# Designing a minibinder for a Deinococci zinc ribbon protein

The target is a C4-type zinc ribbon domain-containing protein from Deinococci, possibly just one domain of it.

Target sequence: MLQRLTEVQEFDLAVDGLEAERAQVPQELTDLAERVKSLEARTSRKDLEVAELRRKVEANEQELKAMSERRKSASDSALRAASAKEASQYQNQELQMAARAQELEEDTLPLMQALEDASAEADALHAELDGLLPTLGEMQQAEVERVAGLDARIVDTRKLRDALAVSVDAPLLKQYEQVRRSRKGLGVVQIVDNAKCGGCNVKLPLHVVQKVRSGAGITRCSNCGRILMTPPPAPAA

Starting binder sequence: MTEGEREAERERQIAEYEAQIAPLEVELAEIEAEMARTPPSDPERNARLRQRRKNVKIEIFRLELRIIMA

A model of the two together, with the target as the first chain:
Amino acid sequence: MLQRLTEVQEFDLAVDGLEAERAQVPQELTDLAERVKSLEARTSRKDLEVAELRRKVEANEQELKAMSERRKSASDSALRAASAKEASQYQNQELQMAARAQELEEDTLPLMQALEDASAEADALHAELDGLLPTLGEMQQAEVERVAGLDARIVDTRKLRDALAVSVDAPLLKQYEQVRRSRKGLGVVQIVDNAKCGGCNVKLPLHVVQKVRSGAGITRCSNCGRILMTPPPAPAA
Amino acid sequence: MTEGEREAERERQIAEYEAQIAPLEVELAEIEAEMARTPPSDPERNARLRQRRKNVKIEIFRLELRIIMA
Repeated sequence: MLQRLTEVQEFDLAVDGLEAERAQVPQELTDLAERVKSLEARTSRKDLEVAELRRKVEANEQELKAMSERRKSASDSALRAASAKEASQYQNQELQMAARAQELEEDTLPLMQALEDASAEADALHAELDGLLPTLGEMQQAEVERVAGLDARIVDTRKLRDALAVSVDAPLLKQYEQVRRSRKGLGVVQIVDNAKCGGCNVKLPLHVVQKVRSGAGITRCSNCGRILMTPPPAPAA
Repeated sequence: MTEGEREAERERQIAEYEAQIAPLEVELAEIEAEMARTPPSDPERNARLRQRRKNVKIEIFRLELRIIMA
């Protein structure tokens, strides 16, 4: 009777242990994944900084090149001018472009240095990330395999449990399952220390203990609701 | 010196600067092609190539300024 239920509980506790083991992700994997995630974020931000600096430097380089072409055109036009006023207008255009070009130098050289510094930092971040990714991939694959192995054992253990549970009285099994869900997986327990519930350790009334010992019917702890049974007899001395 | 002689000297200076830029633009293209072929796992080579690229770009930039100011 209750012996079959204790065997079912042994399978249920084994499943509980496998599920607890399954839930324990190795700390080394969790730490590495977080480190990689943080490093990916830093790398992305630095890549964006490099791209913006490159855009600014290239725009200024293109502007300077276009200005030197326009300056040559303005110088040629000043030589061909039909009047002193026209020649002066072209020469003034030359001076304005030379002033702008000097401003571009002052603006662009610091950007070229900043671009080099940011590019070096981006390369270092990418190198660090590339060094970690294979190890993370190996740990992630090992985790997939670990979980798959535990899931297979859980399925097999549940099959054995369910086969045995067919031989348990259906109302009794239902009571056991309800109790174990809220009682740390223990739906049936022995009386311990001559008069205590083996699950919650509360002292049982004498009439409850006597009823369990008589073997007549099903008796539950009045405090936690667990199904009570007597311990097996001590081995002969 | 006559006005024509001064303009001829400016044209010679500009042509000299342009002649210096041409091989630097070739070198820049070669550096960028080599960087495109360099794997990220070789950071020392990448750092050397970036430094060379920066130096070449600065030289070109300064020569363009000399052309404008000539």

All structures and binding outcomes here are computed predictions, not measurements.

## Helix 2 and its neighbours

The first candidate carries K54→L, F61→N and L65→F in binder helix 2. In the parent, meaning the best design so far, K54 hydrogen-bonds to target Q113 and rests on E116, F61 lies against target L64, L104, E105, T108 and M112, and L65 meets target A101 and E105. Predicted affinity stands far below the parent's. No reliable binding mode emerges. Putting a small polar amide on a largely nonpolar patch may contribute, though the three effects cannot be separated.

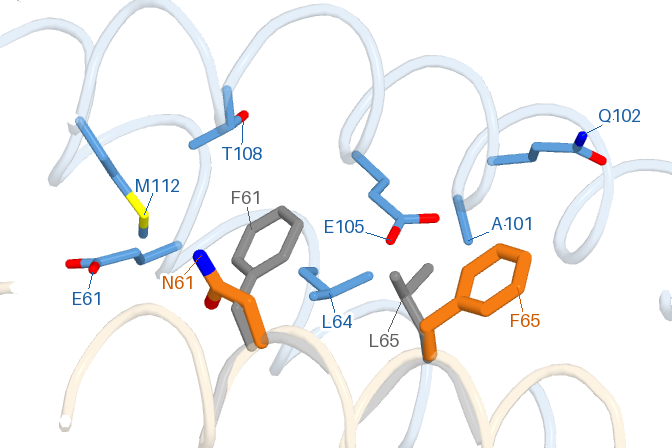
F61→N and L65→F laid onto the parent's pose near target L64, A101, E105 and M112, with old side chains gray, new ones orange and target residues blue. In every panel, a dashed line is a polar contact in that particular model; the text counts only contacts that most of the models share.

Next come R50→E and F61→I. Binder R50, in helix 2, forms salt bridges with target E116 and D123 and touches S119, while F61 covers the patch around target T108. Binding is expected to decrease sharply. The binder cannot be placed with confidence, plausibly because glutamate brings negative charge to an acidic surface, although losing the ring may also matter.

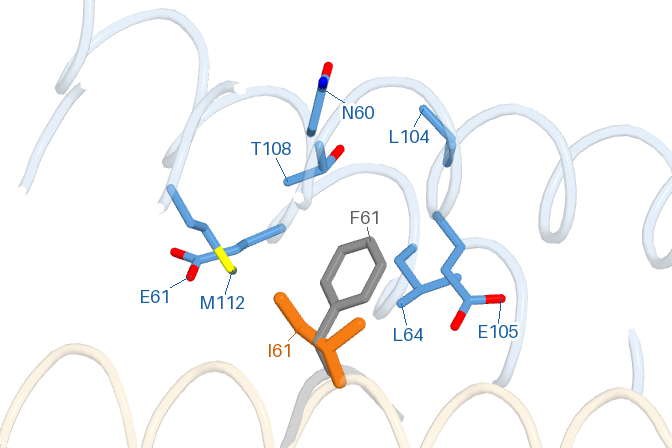
F61→I laid onto the parent's pose beside target L64, L104, T108 and M112.

E7→D shortens a helix 1 residue that touches target L79, and I58→M changes a helix 2 residue lying on target L109 and M112. Together they should make binding little different, and the parent stays. D7 has no lasting contact, whereas M58 keeps isoleucine's partners, suggesting that either nonpolar chain suits this spot.

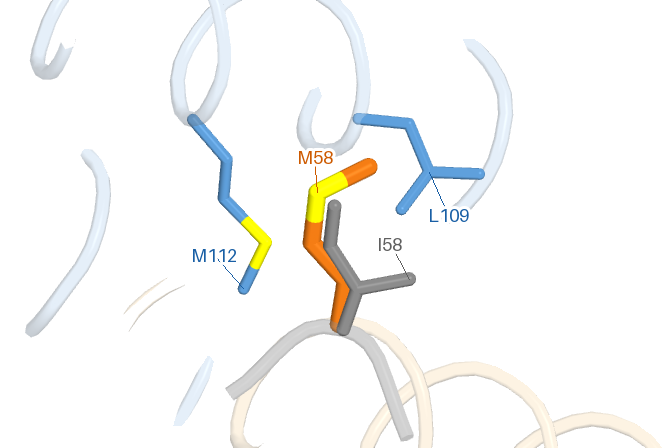
I58→M with target L109 and M112.

R50→Y, K57→V and L65→K replace, respectively, the arginine paired with target E116 and D123, a lysine paired with target E61, and the leucine on target A101 and E105. The computed verdict is much worse binding. No dependable complex is found. Tyrosine and valine cannot form salt bridges, and lysine puts charge where leucine was packed, so any of them could be responsible.

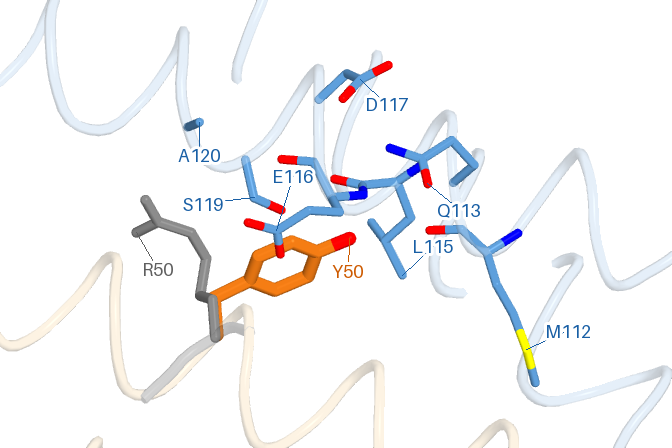
R50→Y laid onto the parent's pose near target E116, S119 and A120.

R50→F removes the same arginine, while Q51→L changes a neighbour that only grazes target E116. Modelled affinity falls far below the parent's, with no trustworthy placement. Since Q51 makes so little contact, lost charge pairing at position 50 is the likelier cause.

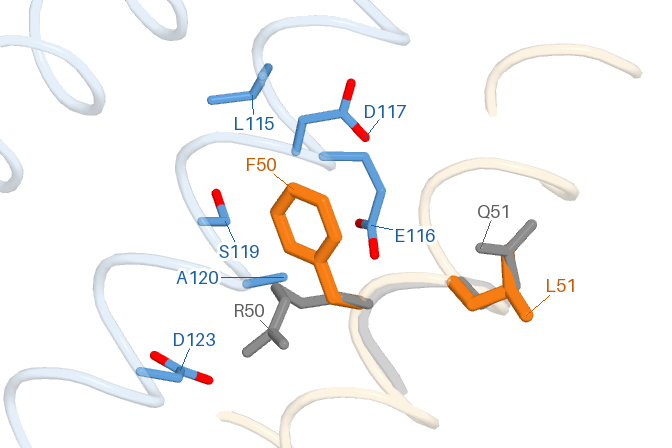
R50→F and Q51→L laid onto the parent's pose near target E116, S119 and D123.

## The connecting loop and the C-terminus

P40→Y changes a binder loop residue with no stable target contact, and A70→L changes the last residue, whose backbone hydrogen-bonds to target R71. Binding is expected to increase, and this candidate becomes the parent. Y40 now lies against target D123, H126 and A127, while L70 simply keeps the backbone bond. The added surface under the tyrosine ring is the likelier explanation, though neither substitution is tested alone.

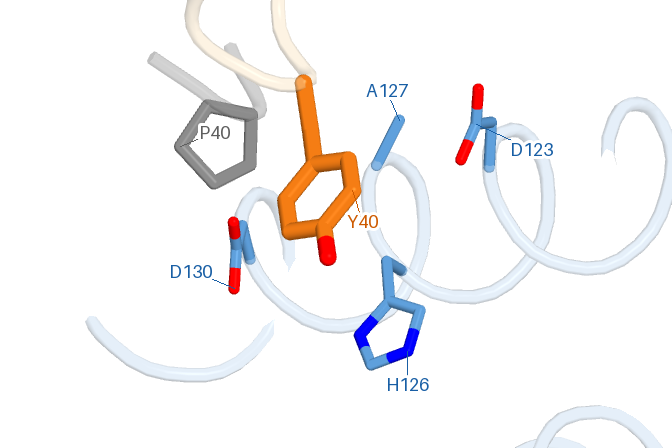
P40→Y with target D123, H126, A127 and D130.

The next candidate combines R50→M, L65→I and L70→I. In the parent, R50 pairs with target E116 and D123, L65 meets target A101 and E105, and L70 bonds to target R71. These substitutions should make binding weaker, and they are dropped. M50 rests on target A120 and D123 without charge pairing, I65 adds target L64, and I70 loses the backbone bond. Binder Y40 also leaves target D123 and H126. New salt bridges from binder R53, K54 and K57 apparently fail to compensate.

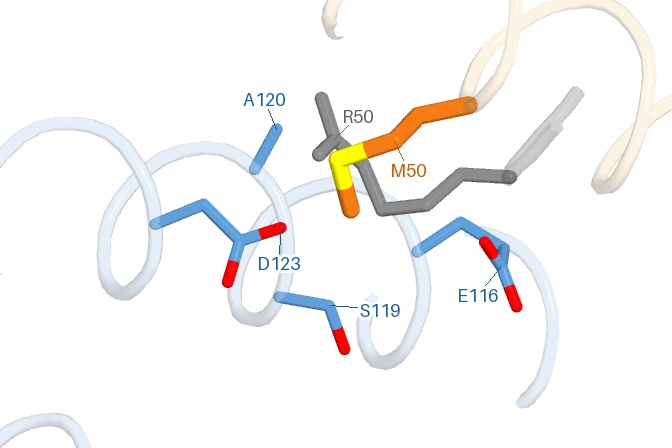
R50→M with target E116, S119, A120 and D123.

## Helix 1 alongside helix 2

E3→Y and R10→F in helix 1 accompany F61→L. Binder E3 has no regular partner, R10 sits near the like charge of target R71, and F61 spans target E61, L64, L104, E105, T108 and M112. The predicted verdict is worse binding, so the parent stays. The binder shifts its pose, with Y3 brushing target D76, F10 on target K72 and L61 scarcely reaching target M112. Lost central packing may explain the decline, but which substitution drives the shift is unclear.

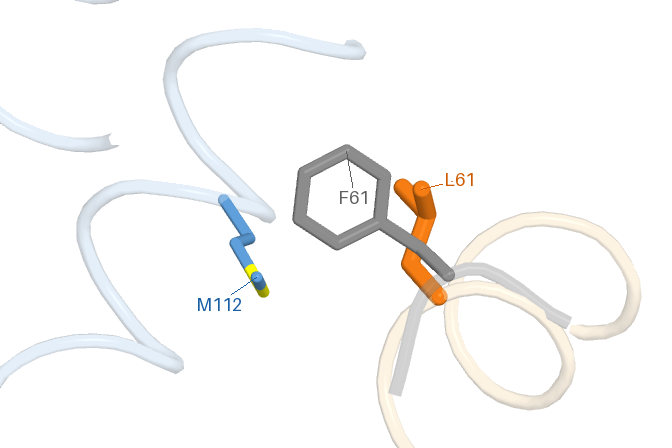
F61→L near target M112, with the parent laid onto the new pose.

E7→N and M69→A follow. In this parent, E7 hydrogen-bonds to target S75 and touches L79, and M69, at the end of helix 2, lies on target A98 and Q102. Computed affinity stands below the parent's. N7 keeps target L79 without the hydrogen bond, and A69 makes no sustained contact. Both replacements may be too short for the original interactions.

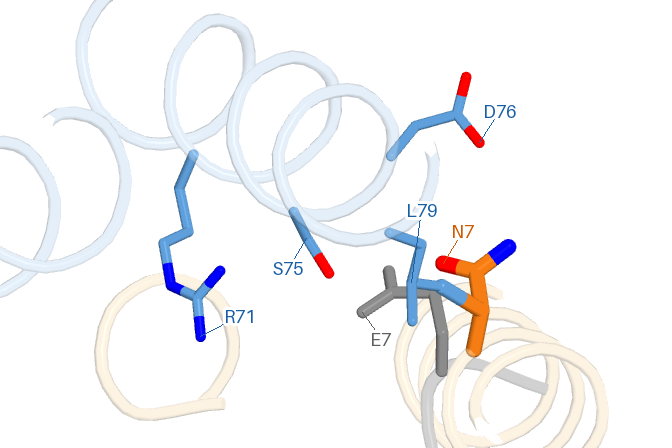
E7→N with target S75, D76 and L79.

E11→R reverses a helix 1 charge close to acidic target D76, and R50→K exchanges the arginine bridging target E116 and D123. Binding is expected to decrease greatly. The complex is too uncertain to assign contacts. Lysine keeps the positive charge, so arginine's reach and broad hydrogen-bonding head may matter at position 50, but R11 could also be to blame.

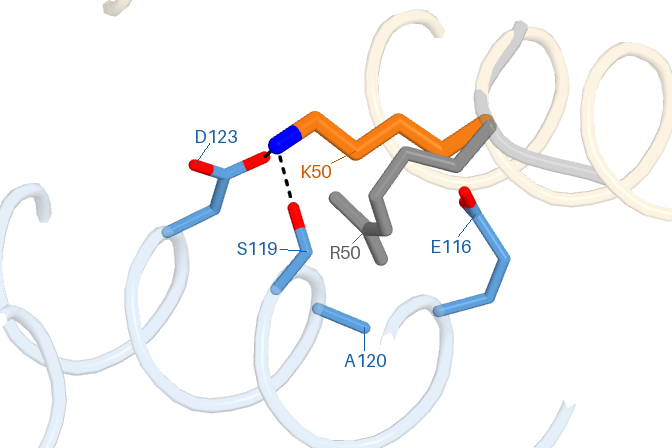
R50→K with target E116, S119, A120 and D123.

R10→L, E25→D and R62→K alter an arginine near target R71, a helix 1 glutamate skimming target K65, and a helix 2 arginine paired with target E105. They should leave binding about the same, and none is kept. In a changed pose, L10 and D25 lack stable partners and K62 leans on target L109. Relief of repulsion might offset the lost salt bridge.

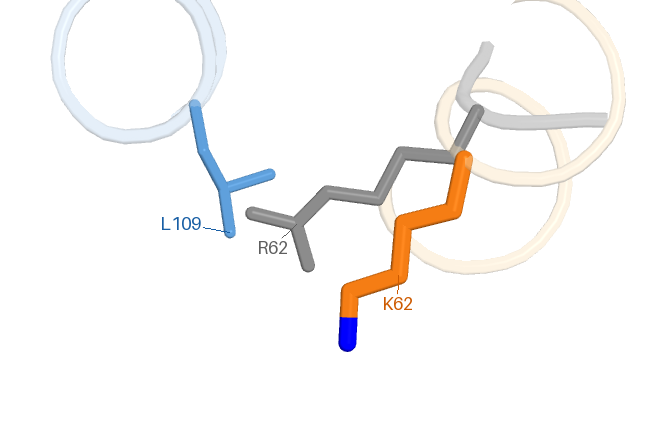
R62→K near target L109, with the parent laid onto the new pose.

I14→T and E25→K in helix 1 come with L65→V. Binder I14 has no persistent contact, E25 skims target K65, and L65 sits on target A101 and E105. The modelled verdict is improved binding, and all three pass into the parent. V65 keeps leucine's partners and adds target L64, while T14 and K25 hold no target residue. Elsewhere, binder E3 and R10 gain hydrogen bonds to target Q91 and S75, respectively, and binder E11 and R53 escape nearby like charges, though K57 loses its salt bridge. The gain may be spread across these adjustments, since I65 also reaches target L64 in a candidate predicted to be weaker.

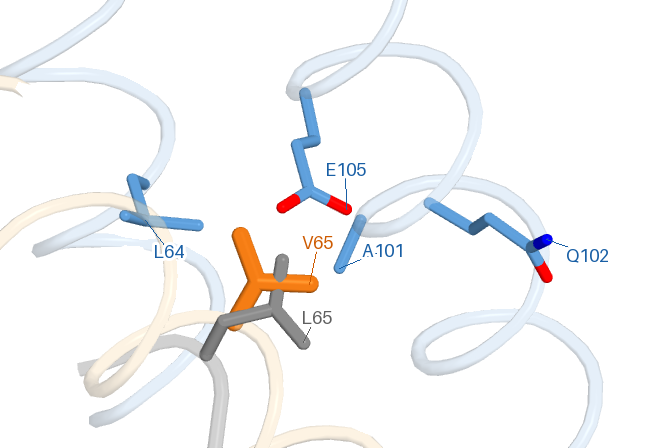
L65→V with target L64, A101, Q102 and E105.

## The central patch and the flanking charges

N46→R changes a residue early in helix 2 with no settled contact, and F61→L removes the ring lying on target E61, L64, L104, E105, T108, L109 and M112. Predicted affinity stands above the parent's, and both are carried forward. R46 forms a salt bridge with target D123, and L61 fits against target E105, T108, L109 and M112. Another arginine at the acidic patch plausibly helps. Leucine packs well here, unlike in its earlier combination, so its effect seems to depend on the surrounding sequence.

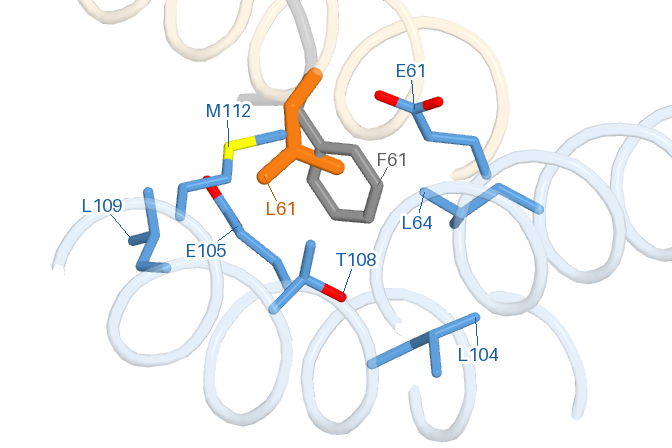
F61→L with target E105, T108, L109 and M112.

Y40→R replaces the ring on target D123, H126 and A127, and K57→F replaces a lysine that, in this parent, pairs with target E61 and touches M112. Binding is expected to stay level, and the parent is retained. R40 bridges to target D123 and touches H126, while F57 lies on target V57, E61 and M112. One site trades packing for charge pairing and the other does the reverse, perhaps with little net effect.

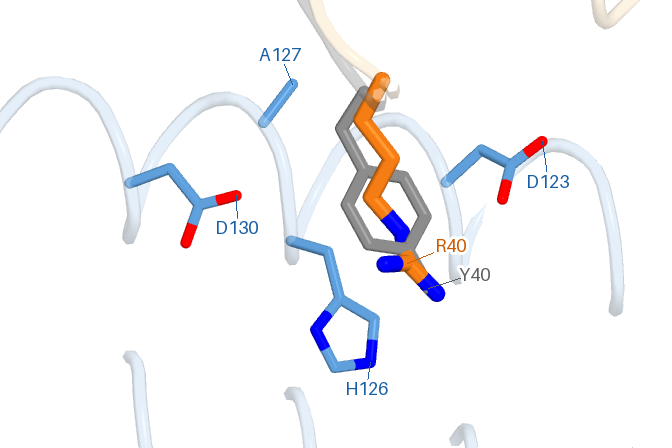
Y40→R with target D123, H126, A127 and D130.

G4→T, L61→M and I68→A are tried together. G4 in helix 1 has no firm contact, L61 occupies the central patch, and I68 in helix 2 meets target L64, M67, S68, M97 and A101. The set should make little difference to binding and is not adopted. T4 grazes target L79, M61 keeps leucine's partners, and A68 retains only target S68. The contacts do not explain why so much lost packing is tolerated.

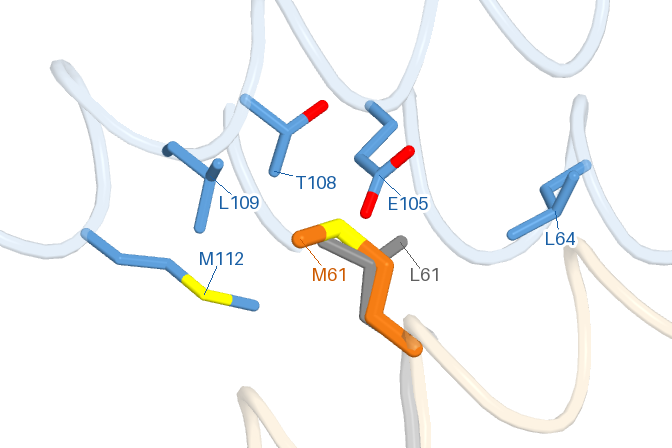
L61→M with target E105, T108, L109 and M112.

E3→D, Y40→W and K57→A change the glutamate now resting on target L79, the loop tyrosine around target H126, and the lysine paired with target E61. The computed verdict is steady binding, and the parent stays. D3 still meets target L79, W40 extends tyrosine's footprint to target D130, and A57 hardly reaches target M112. The larger ring may offset the missing salt bridge, or that bridge may contribute little.

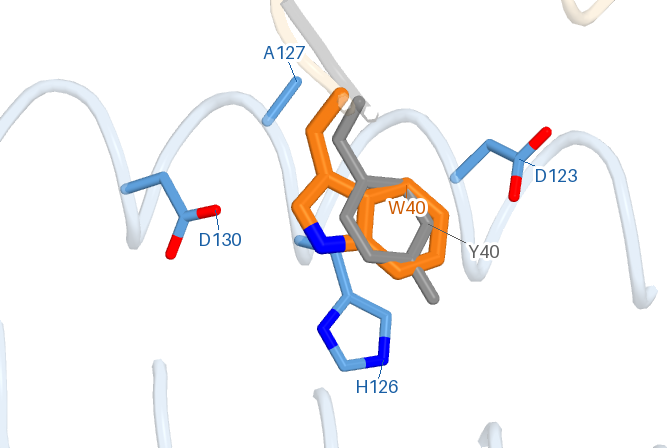
Y40→W with target D123, H126, A127 and D130.

E7→Q and E11→Q neutralize two helix 1 acids. Binder E7 hydrogen-bonds to target S75 and touches L79 near acidic D76, while E11 now pairs with target K72. Modelled affinity is about level with the parent's, and neither is kept. Q7 retains target L79, and Q11 only brushes target D76. Reduced repulsion may balance the lost polar bonds.

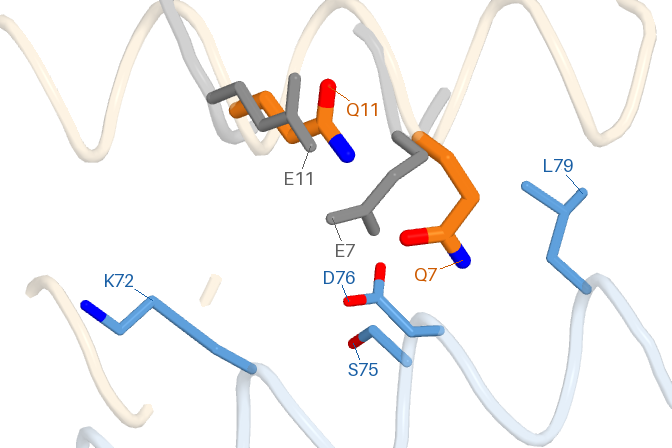
E7→Q and E11→Q with target K72, S75, D76 and L79.

E11→Y and K57→F put rings in place of the binder residues paired with target K72 and E61, respectively. Binding is expected to stay level, leaving the parent unchanged. Y11 lies along target K72, and F57 again covers target V57, E61 and M112. Packing appears able to stand in for these salt bridges without a clear advantage.

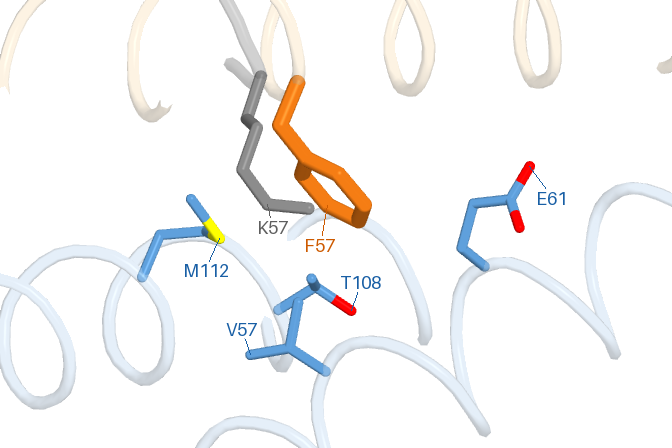
K57→F with target V57, E61, T108 and M112.

## The whole interface

The best design carries I14→T, E25→K, P40→Y, N46→R, F61→L, L65→V and A70→L. It is predicted to bind far better than the starting binder, with a confidently modelled interface.

Final binder sequence: MTEGEREAERERQTAEYEAQIAPLKVELAEIEAEMARTPYSDPERRARLRQRRKNVKIEILRLEVRIIML

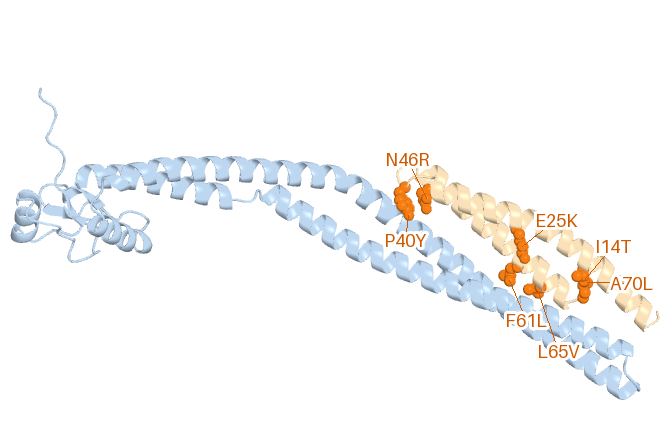
The final complex, with the target pale blue, the binder pale orange and side chains that differ from the start as orange spheres.

The predictions favor a binder whose helix 2 lays nonpolar side chains along the target's helices. Binder position 58 takes isoleucine or methionine against target L109, and position 61 takes leucine, methionine or phenylalanine around target T108 and M112. A compact valine at 65 suits target L64 and A101. Binder I68 and M69 extend this strip, although a candidate with alanine at 68 holds level.

At the acidic patch around target E116 and D123, the predictions favor arginine at binder position 50, supported by arginine at 46. Loop position 40 suits a large side chain reaching target H126, whether tyrosine, tryptophan or arginine. Binder position 57 and the helix 1 contacts appear more adaptable.

The main change to avoid is replacing binder R50, since every candidate that does so is predicted to bind more weakly, even with lysine. Asparagine or isoleucine at 61, phenylalanine or lysine at 65, and shortening 7 and 69 together also accompany predicted losses. Because every candidate combines substitutions, these preferences for single positions remain inferences.